# Interface substitutions in a minibinder against a HAD family phosphatase

The target was a HAD family phosphatase from the FCB group.

Target sequence: MLEAVIFDLDGTLVDSMGIWTKVDVEFLNKRNIPIPENLFTDIESGNSFIEIAEYFKKKFGLSETIFEIMNEWTEMVAKHYKTDVKLKPGVKEFLDFLKRKNVKMGVGTSNNEYLTKTVLTANGILEYFDAIVIGSNEIKGKPFPDIFLEAAKKLKVKPERCLVIEDVLVGVQAAKRANMKVFAVYDEYSEKDKKEIQKLADFFANDFAGIKRAVISEYF

Starting binder: SREEEKERLLRLIYELARGPDPEKMKEAEELFDRLSEEERREVFAEAREAFEESGFFAFYGAPYR

Predicted starting complex, target first:
Amino acid sequence: MLEAVIFDLDGTLVDSMGIWTKVDVEFLNKRNIPIPENLFTDIESGNSFIEIAEYFKKKFGLSETIFEIMNEWTEMVAKHYKTDVKLKPGVKEFLDFLKRKNVKMGVGTSNNEYLTKTVLTANGILEYFDAIVIGSNEIKGKPFPDIFLEAAKKLKVKPERCLVIEDVLVGVQAAKRANMKVFAVYDEYSEKDKKEIQKLADFFANDFAGIKRAVISEYF
Amino acid sequence: SREEEKERLLRLIYELARGPDPEKMKEAEELFDRLSEEERREVFAEAREAFEESGFFAFYGAPYR
């Protein structure tokens, strides 16, 4: 019996996985700074948000402080979340279906509270969710199960009665470690991990129409 | 003490990663400015460790590809 569905946010509910790259390009373009060939390779090397801000400040001789840079990036992402980051196709229909079936809904995200509420409000879906769990220094992030276990706790549903919807390998791993079923949905930013995701997830679909069909087949 | 300032800056980094706050940003800038480059690297290293464990900073600095 399915009592709750817990969603990841970025790359699952909303088409947002490319936003930070887009913002990096926009940040430099507004300053008439050419995009260096190796910019994204340098950023990829596991640097934190603050380290990337320091890298930009030094590399491009910016007069802003690193905290001003971080704030500008965050507001640029928030603007995109408000205006042009949309729900993945079929999400609204699936949320409406779950609501008609009285299935509880939650969000478990590594994103921050500000951006999470911004994008859910802008897309008109905030009110669907009975629980929203964000990452913090007190809740271990994916691939640890903590975010999903906390969401289930807030929904007052046992993990065995929960389904997670995810798009990335670490999120699928987190759901399995939470003793939950997980249906994975395709996102182009996870293509490199697709085989591993397909092996580990309880189901994989290219879109939410496929997710909905599988939920109906499995649970209804 | 210097260790207390590093701890305070680290907490402010976590709080600011949750969303903007002008007063916290100003305090973080002041603390950051007082630290040496080596002390800043120590704060960054601790933030990175928390980032890897929590996944929180991953979305703030989401993979660039």
């Amino acid at each position: 019996m399915l009592e709750a569905v817990i969603f990841d946010l970025d790359g699952t509910l909303v088409d947002s996985m490319g936003i930070w790259t887009k913002v990096d390009v926009e940040f430099l373009n507004k300053r008439n700074i050419p995009i260096p060939e190796n910019l994204f390779t340098d950023i990829e090397s596991g640097n934190s948000f603050i380290e990337i801000a320091e890298y930009f400040k030094k590399k491009f001789g910016l007069s802003e402080t690193i905290f001003e840079i971080m704030n500008e990036w965050t507001e640029m992402v928030a603007k995109h979340y408000k205006t042009d980051v949309k729900l993945k196709p079929g999400v609204k229909e699936f949320l409406d279906f779950l609501k008609r079936k009285n299935v509880k809904m939650g969000v478990g995200t590594s994103n921050n509270e500000y951006l999470t509420k911004t994008v859910l409000t802008a897309n008109g879906i905030l009110e669907y969710f009975d629980a929203i769990v964000i990452g913090s220094n007190e809740i271990k992030g994916k691939p640890f199960p903590d975010i999903f276990l906390e969401a289930a706790k807030k929904l007052k549903v046992k993990p065995e009665r929960c389904l997670v919807i995810e798009d990335v390998l670490v999120g699928v791993q987190a759901a399995k470690r939470a003793n939950m079923k997980v249906f994975a949905v395709y996102d182009e930013y996870s293509e490199k991990d697709k085989k591993e995701i397909q092996k580990l997830a309880d189901f994989f679909a290219n879109d939410f129409a496929g997710i909905k069909r599988a939920v109906i087949s499995e649970y209804f | 003490s210097r260790e207390e300032e590093k701890e305070r800056l680290l907490r402010l980094i976590y709080e600011l990663a949750r969303g903007p706050d002008p007063e916290k940003m100003k305090e973080a800038e002041e603390l950051f400015d007082r630290l040496s480059e080596e002390e800043r690297r120590e704060v960054f290293a601790e933030a990175r460790e928390a980032f890897e464990e929590s996944g929180f900073f991953a979305f703030y600095g989401a993979p660039y590809r």

All structures and effects described here were predicted computationally and assessed at the binding interface; none was measured.

## The helical face

In the P20F/F44L mutant, predicted binding was weaker than in the starting design. Binder P20, in the loop after helix 1, had rested against target Y114, while F44 in helix 3 had lain across target I50, E51 and E54. The mutant could not be placed reliably on the target, so its contacts offered no explanation, and neither substitution could be blamed alone. The starting design remained the current lead.

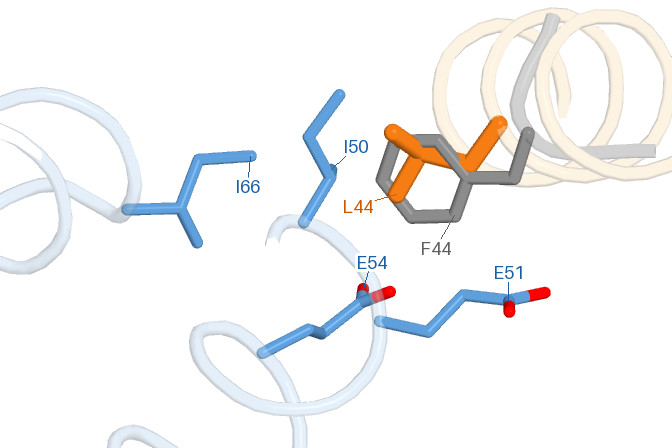
F44L beside target I50, E51, E54 and I66, with the old side chain in gray, the new one in orange and target residues in blue. The close-ups each come from a single predicted structure, whose polar contacts are dashed; only those that persist from model to model count as bonds in the text.

For M25A/E53R, the prediction was enhanced binding. In helix 2, binder M25 had touched target F67 and N71, and alanine retained only F67. In helix 3, R53 preserved the backbone hydrogen bond to target G141 and settled against K140 despite their like charges. Binder L9 also gained contact with target F67, possibly because the smaller residue at position 25 left room. The two effects could not be separated, and both substitutions were carried forward.

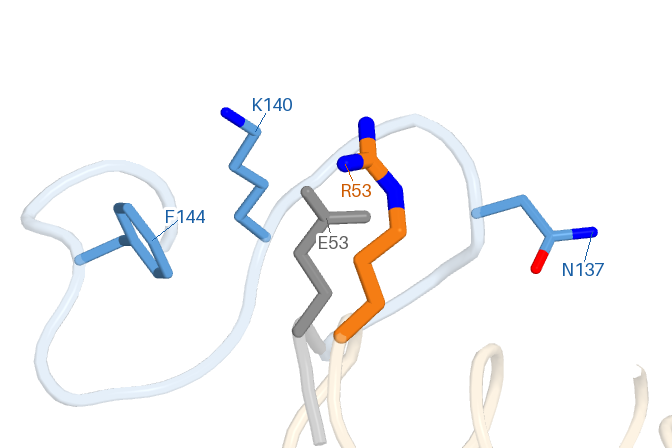
E53R with target N137, K140 and F144.

R18D left the design a stronger predicted binder and entered the current lead. At the end of helix 1, arginine had leaned on target N112, whereas aspartate only grazed N112 and Y114. Nearby, binder L16 gained a backbone hydrogen bond to target T74, and Y14 recovered a contact with target N137. The benefit may therefore have come from removing a long, positive side chain and letting the helix settle.

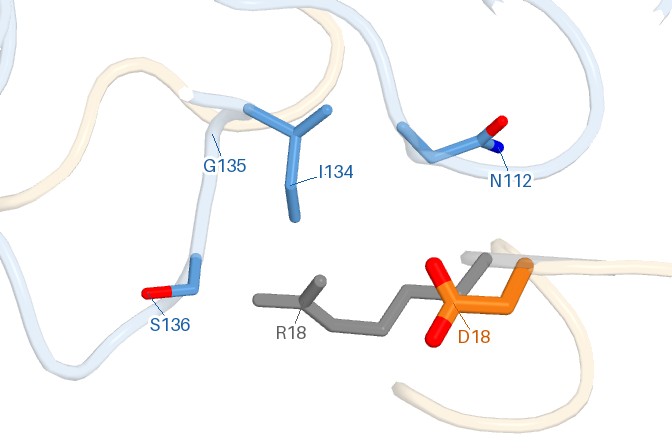
R18D with target N112, I134, G135 and S136.

## The C-terminal loop and the first two helices

E29N/A58R was a probable improvement in modelled binding. In helix 2, asparagine removed a negative charge near target E68, kept contact with T65 and added F67. In the C-terminal loop, A58 had lacked a stable partner, but arginine lay against target W20, F49, I52 and W73 and formed a salt bridge with D24. Such a site suits a long aliphatic stem ending in a positive charge. The pose also shifted, and either substitution could have supplied the gain. Both were kept.

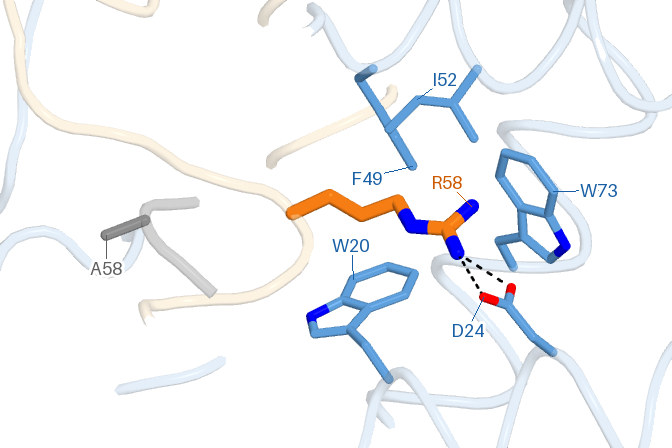
A58R among target W20, D24, F49, I52 and W73, with the old binder superposed on the new pose.

R58D amounted to a neutral substitution for predicted binding. Aspartate gave up the aromatic site and the salt bridge, and only brushed target S110, K142 and V170. Its neighbours may have compensated: binder F57 reached target S48, while F59 met target Y81 and formed a backbone hydrogen bond to W20. Arginine thus appeared replaceable despite its extensive contacts, although it stayed in the current lead.

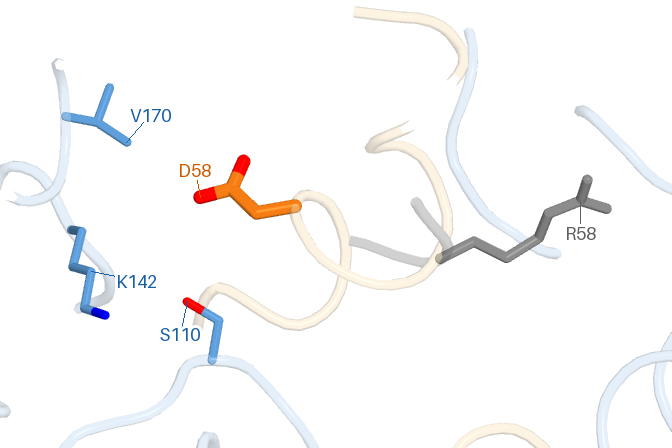
R58D near target S110, K142 and V170, with the old binder superposed on the new pose.

In the I13P/R65L mutant, computed binding was far weaker than in the current lead. Binder I13 had bridged target I50 and F67 from helix 1, whereas proline touched M70 instead. The terminal R65 had only skimmed target S45, and leucine found no lasting partner. Proline lacks the amide hydrogen that a helix needs, and here it also removed a hydrophobic bridge, making it the likelier cause, although it was not tested alone. The pair was discarded.

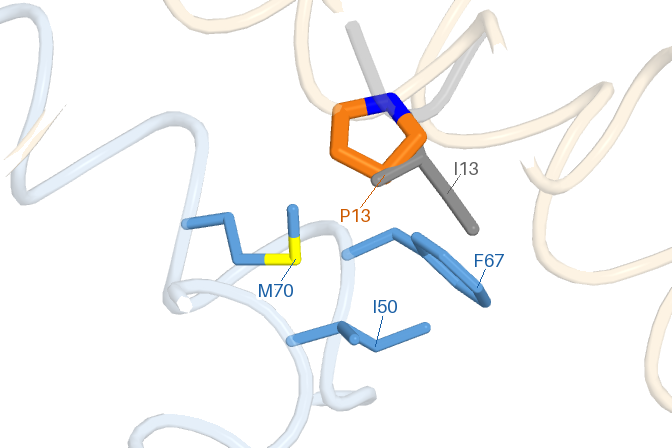
I13P with target I50, F67 and M70.

For D18R/R58A/P63I, the prediction was reduced binding. Restoring binder R18 loosened the contact with target N112, alanine vacated the site around target W20 and D24, and loop residue 63 moved from target T21 to W20. The pose shifted, and binder L16 lost its hydrogen bond to target T74. The decline was consistent with undoing the earlier benefit of R18D, though the other substitutions may have contributed. None was retained.

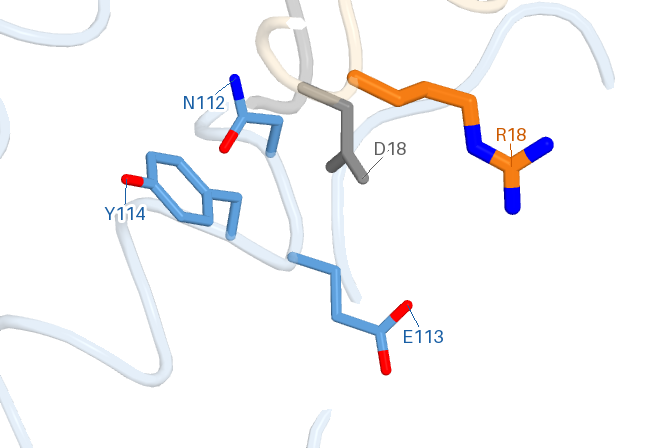
D18R with target N112, E113 and Y114.

F32Y/R58Q made the design a stronger predicted binder. In helix 2, tyrosine preserved the ring contacts with target I66 and F67 and added a hydrogen bond to E54, as suits a position where a hydrophobic patch meets an acidic edge. Q58 left the W20 site and hydrogen-bonded to target S110 and the backbone of K142. With the pose also shifting, the gain could not be assigned to either substitution, and both entered the current lead.

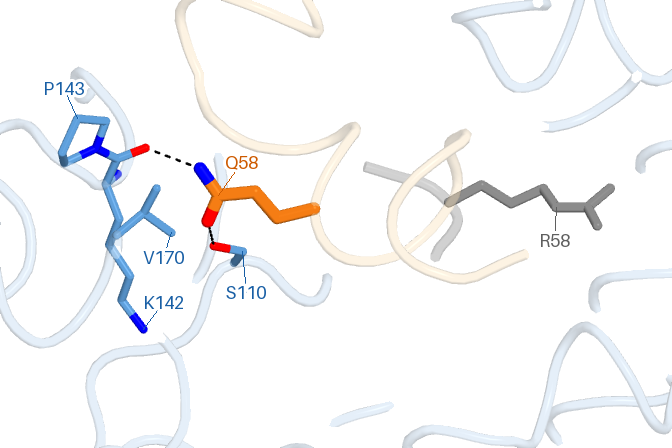
R58Q near target S110, K142, P143 and V170, with the old binder superposed on the new pose.

## The end of helix 1 and the C-terminus

D18E probably made no difference to modelled binding and was not kept. Both acidic residues formed a backbone hydrogen bond to target N112, an interaction that should depend little on an extra methylene group in the side chain.

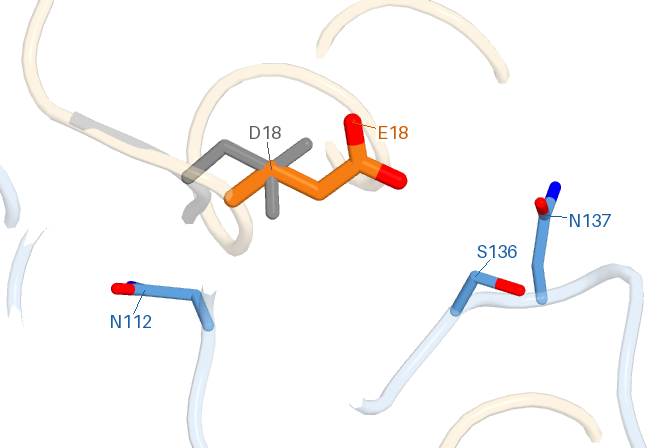
D18E with target N112, S136 and N137.

G19H/R65I could be regarded as neutral for predicted binding. Binder G19 had lain at the fringe of target N71 and T74, and histidine reached Y114. In the current lead, R65 had taken over much of the site vacated by R58, contacting target W20, I52 and W73 and pairing with D24. Isoleucine surrendered this for a glancing contact with target E44. Either gains offset losses or the site contributed little, and the current lead was unchanged.

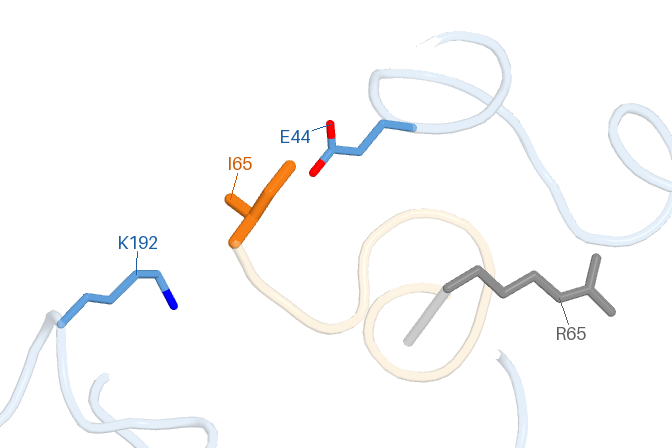
R65I near target E44 and K192, with the old binder superposed on the new pose.

## Helices 2 and 3

In the F44L mutant, predicted binding was far weaker than in the current lead. Binder F44 had covered target I50 and E54, but leucine reached only I50, and the salt bridge between binder R41 and target E54 disappeared. Because the substitution now stood alone, the loss could be attributed to it. The broad aromatic ring probably supported helix 3 against the target in a way that the smaller leucine could not. F44 was retained.

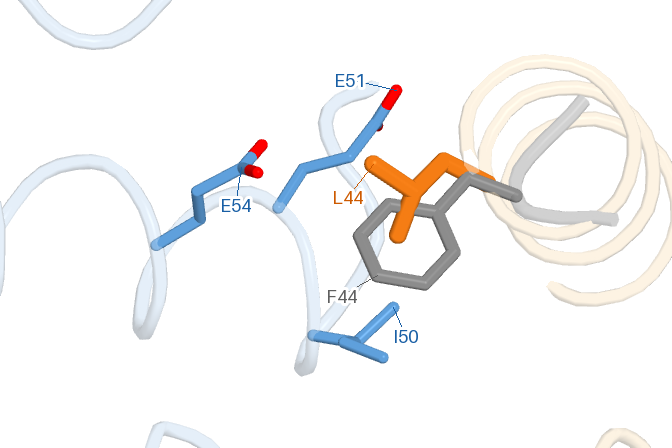
F44L with target I50, E51 and E54.

For P22G, the prediction was essentially unchanged binding. At the start of helix 2, both proline and glycine made only marginal contact with target N71, suggesting a peripheral position. In the distant tail, binder Y64 gained a hydrogen bond to target D24 as R65 lost its salt bridge there. The substitution was not adopted.

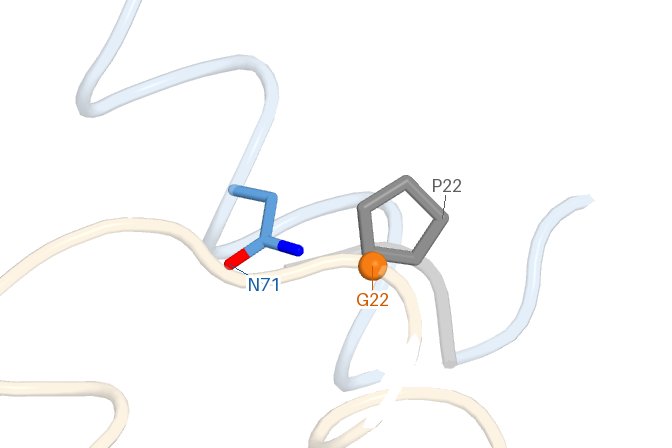
P22G beside target N71.

## The loops and their flanking helices

F57Y/A62V left the design an about equally good predicted binder. In the C-terminal loop, F57 had contacted target N47 and S48, and A62 had contacted target E44. Neither replacement held a persistent contact, which suggested that these interactions had contributed little. The current lead stood.

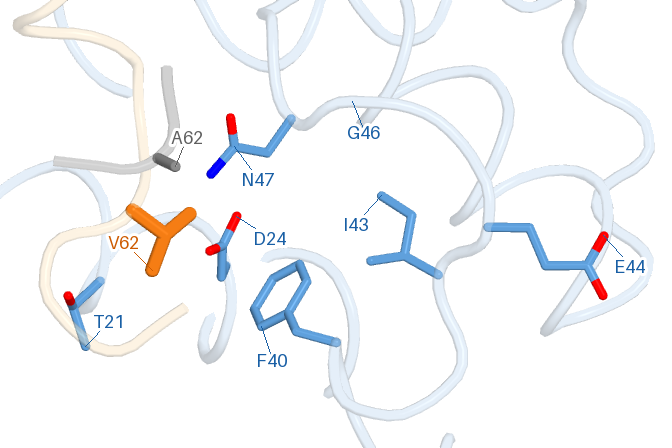
A62V with target T21, D24, F40, I43, E44, G46 and N47.

Y14L/G19A/Q58R was a probable improvement in computed binding. In helix 1, leucine lost the contact that Y14 had made with target N137, while A19 gained one with target Y114. R58 exchanged the hydrogen bonds of glutamine for the site formed by target W20, F49, I52 and W73, again pairing with D24. In the shifted pose, binder I13 regained target F67, A17 met target F49, and R48 hydrogen-bonded to target N47. Since arginine had earlier been replaceable, the gain may have reflected this wider reseating. All three substitutions were carried forward.

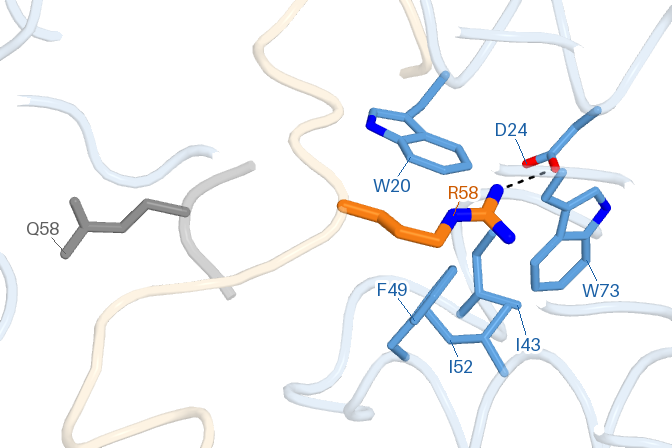
Q58R among target W20, D24, I43, F49, I52 and W73, with the old binder superposed on the new pose.

A28W/R58M amounted to a severe downgrade in predicted binding. Binder A28 in helix 2 had sat against target F67, where tryptophan may have been too bulky, and methionine could not reproduce the salt bridge from R58 to target D24. The earlier tolerance of aspartate and glutamine at position 58 cast more suspicion on A28W, but no dependable pose was obtained to test this reading. Neither substitution was kept.

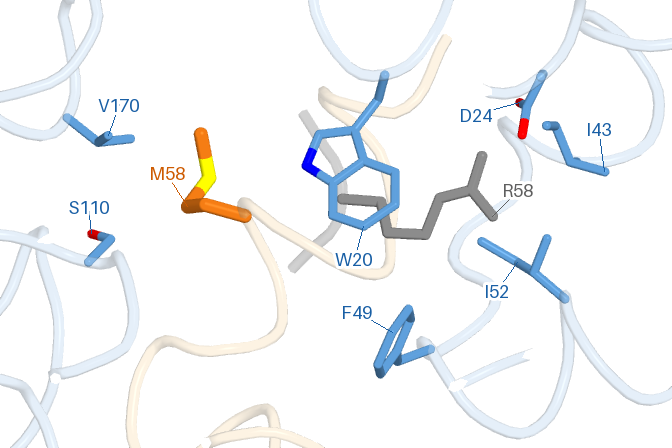
R58M among target W20, D24, I43, F49, I52, S110 and V170, with the mutant superposed on the earlier design's pose.

In the R48Q/F59Q mutant, modelled binding was weaker than in the current lead. From helix 3, R48 had formed a salt bridge with target E51 and hydrogen bonds to N47 and the backbone of G46, whereas glutamine merely rested against S48. In the loop, F59 had nestled among target D10, M17, I19 and W20, and glutamine scarcely reached M17 and W20. A polar network and a largely hydrophobic contact were lost together, so their shares remained unresolved. The pair was discarded.

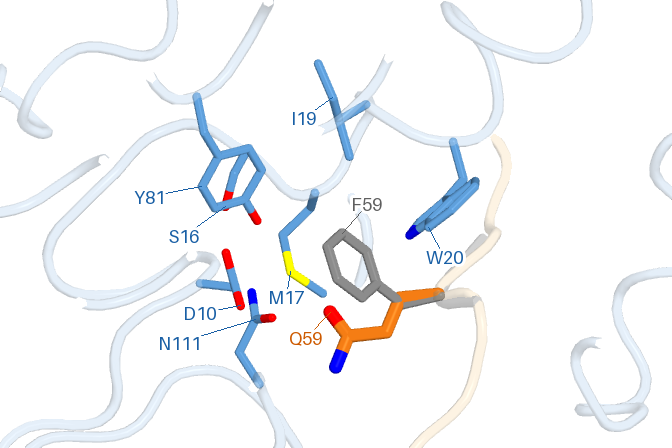
F59Q with target D10, S16, M17, I19, W20, Y81 and N111.

## The interface as a whole

The best design was the one produced by Y14L/G19A/Q58R. It differed from the start by Y14L, R18D, G19A, M25A, E29N, F32Y, E53R and A58R, and was predicted to bind far better, with a confidently modelled interface.

Final binder: SREEEKERLLRLILELADAPDPEKAKEANELYDRLSEEERREVFAEAREAFERSGFFRFYGAPYR

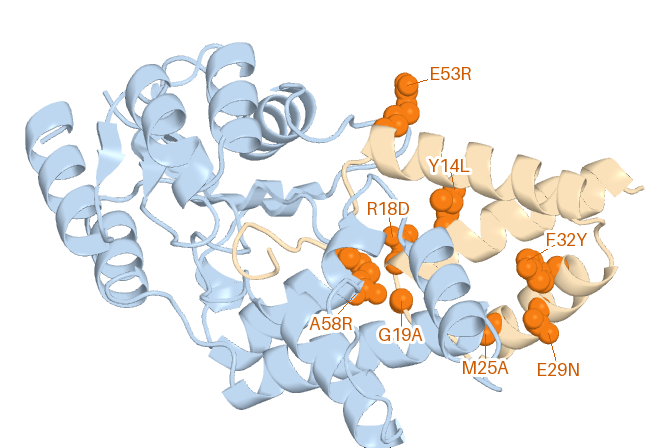
The final complex, with the target in pale blue, the binder in pale orange and side chains that differ from the start as orange spheres.

The predictions favoured close hydrophobic coverage of target I50, I66 and F67. The clearest requirement was phenylalanine at binder position 44. Evidence from combined substitutions also supported isoleucine at 13, small residues at 25 and 28, a neutral residue at 29, and a tyrosine at 32 able to reach target E54. At position 18, near target N112, aspartate was preferred to arginine, and glutamate served about as well.

Elsewhere, the predictions favoured keeping arginine at binder position 48, opposite target E51, together with phenylalanine at 59, beside target M17 and W20. Arginine at 58 complemented the aromatic site next to target D24, although other polar residues were accommodated in different arrangements. Positions 19, 22, 57, 62 and 65 tolerated the replacements tried in the neutral mutants. The main change to avoid was shrinking F44 to leucine, followed, on less direct evidence, by proline within helix 1, bulk at position 28, and glutamine at both 48 and 59.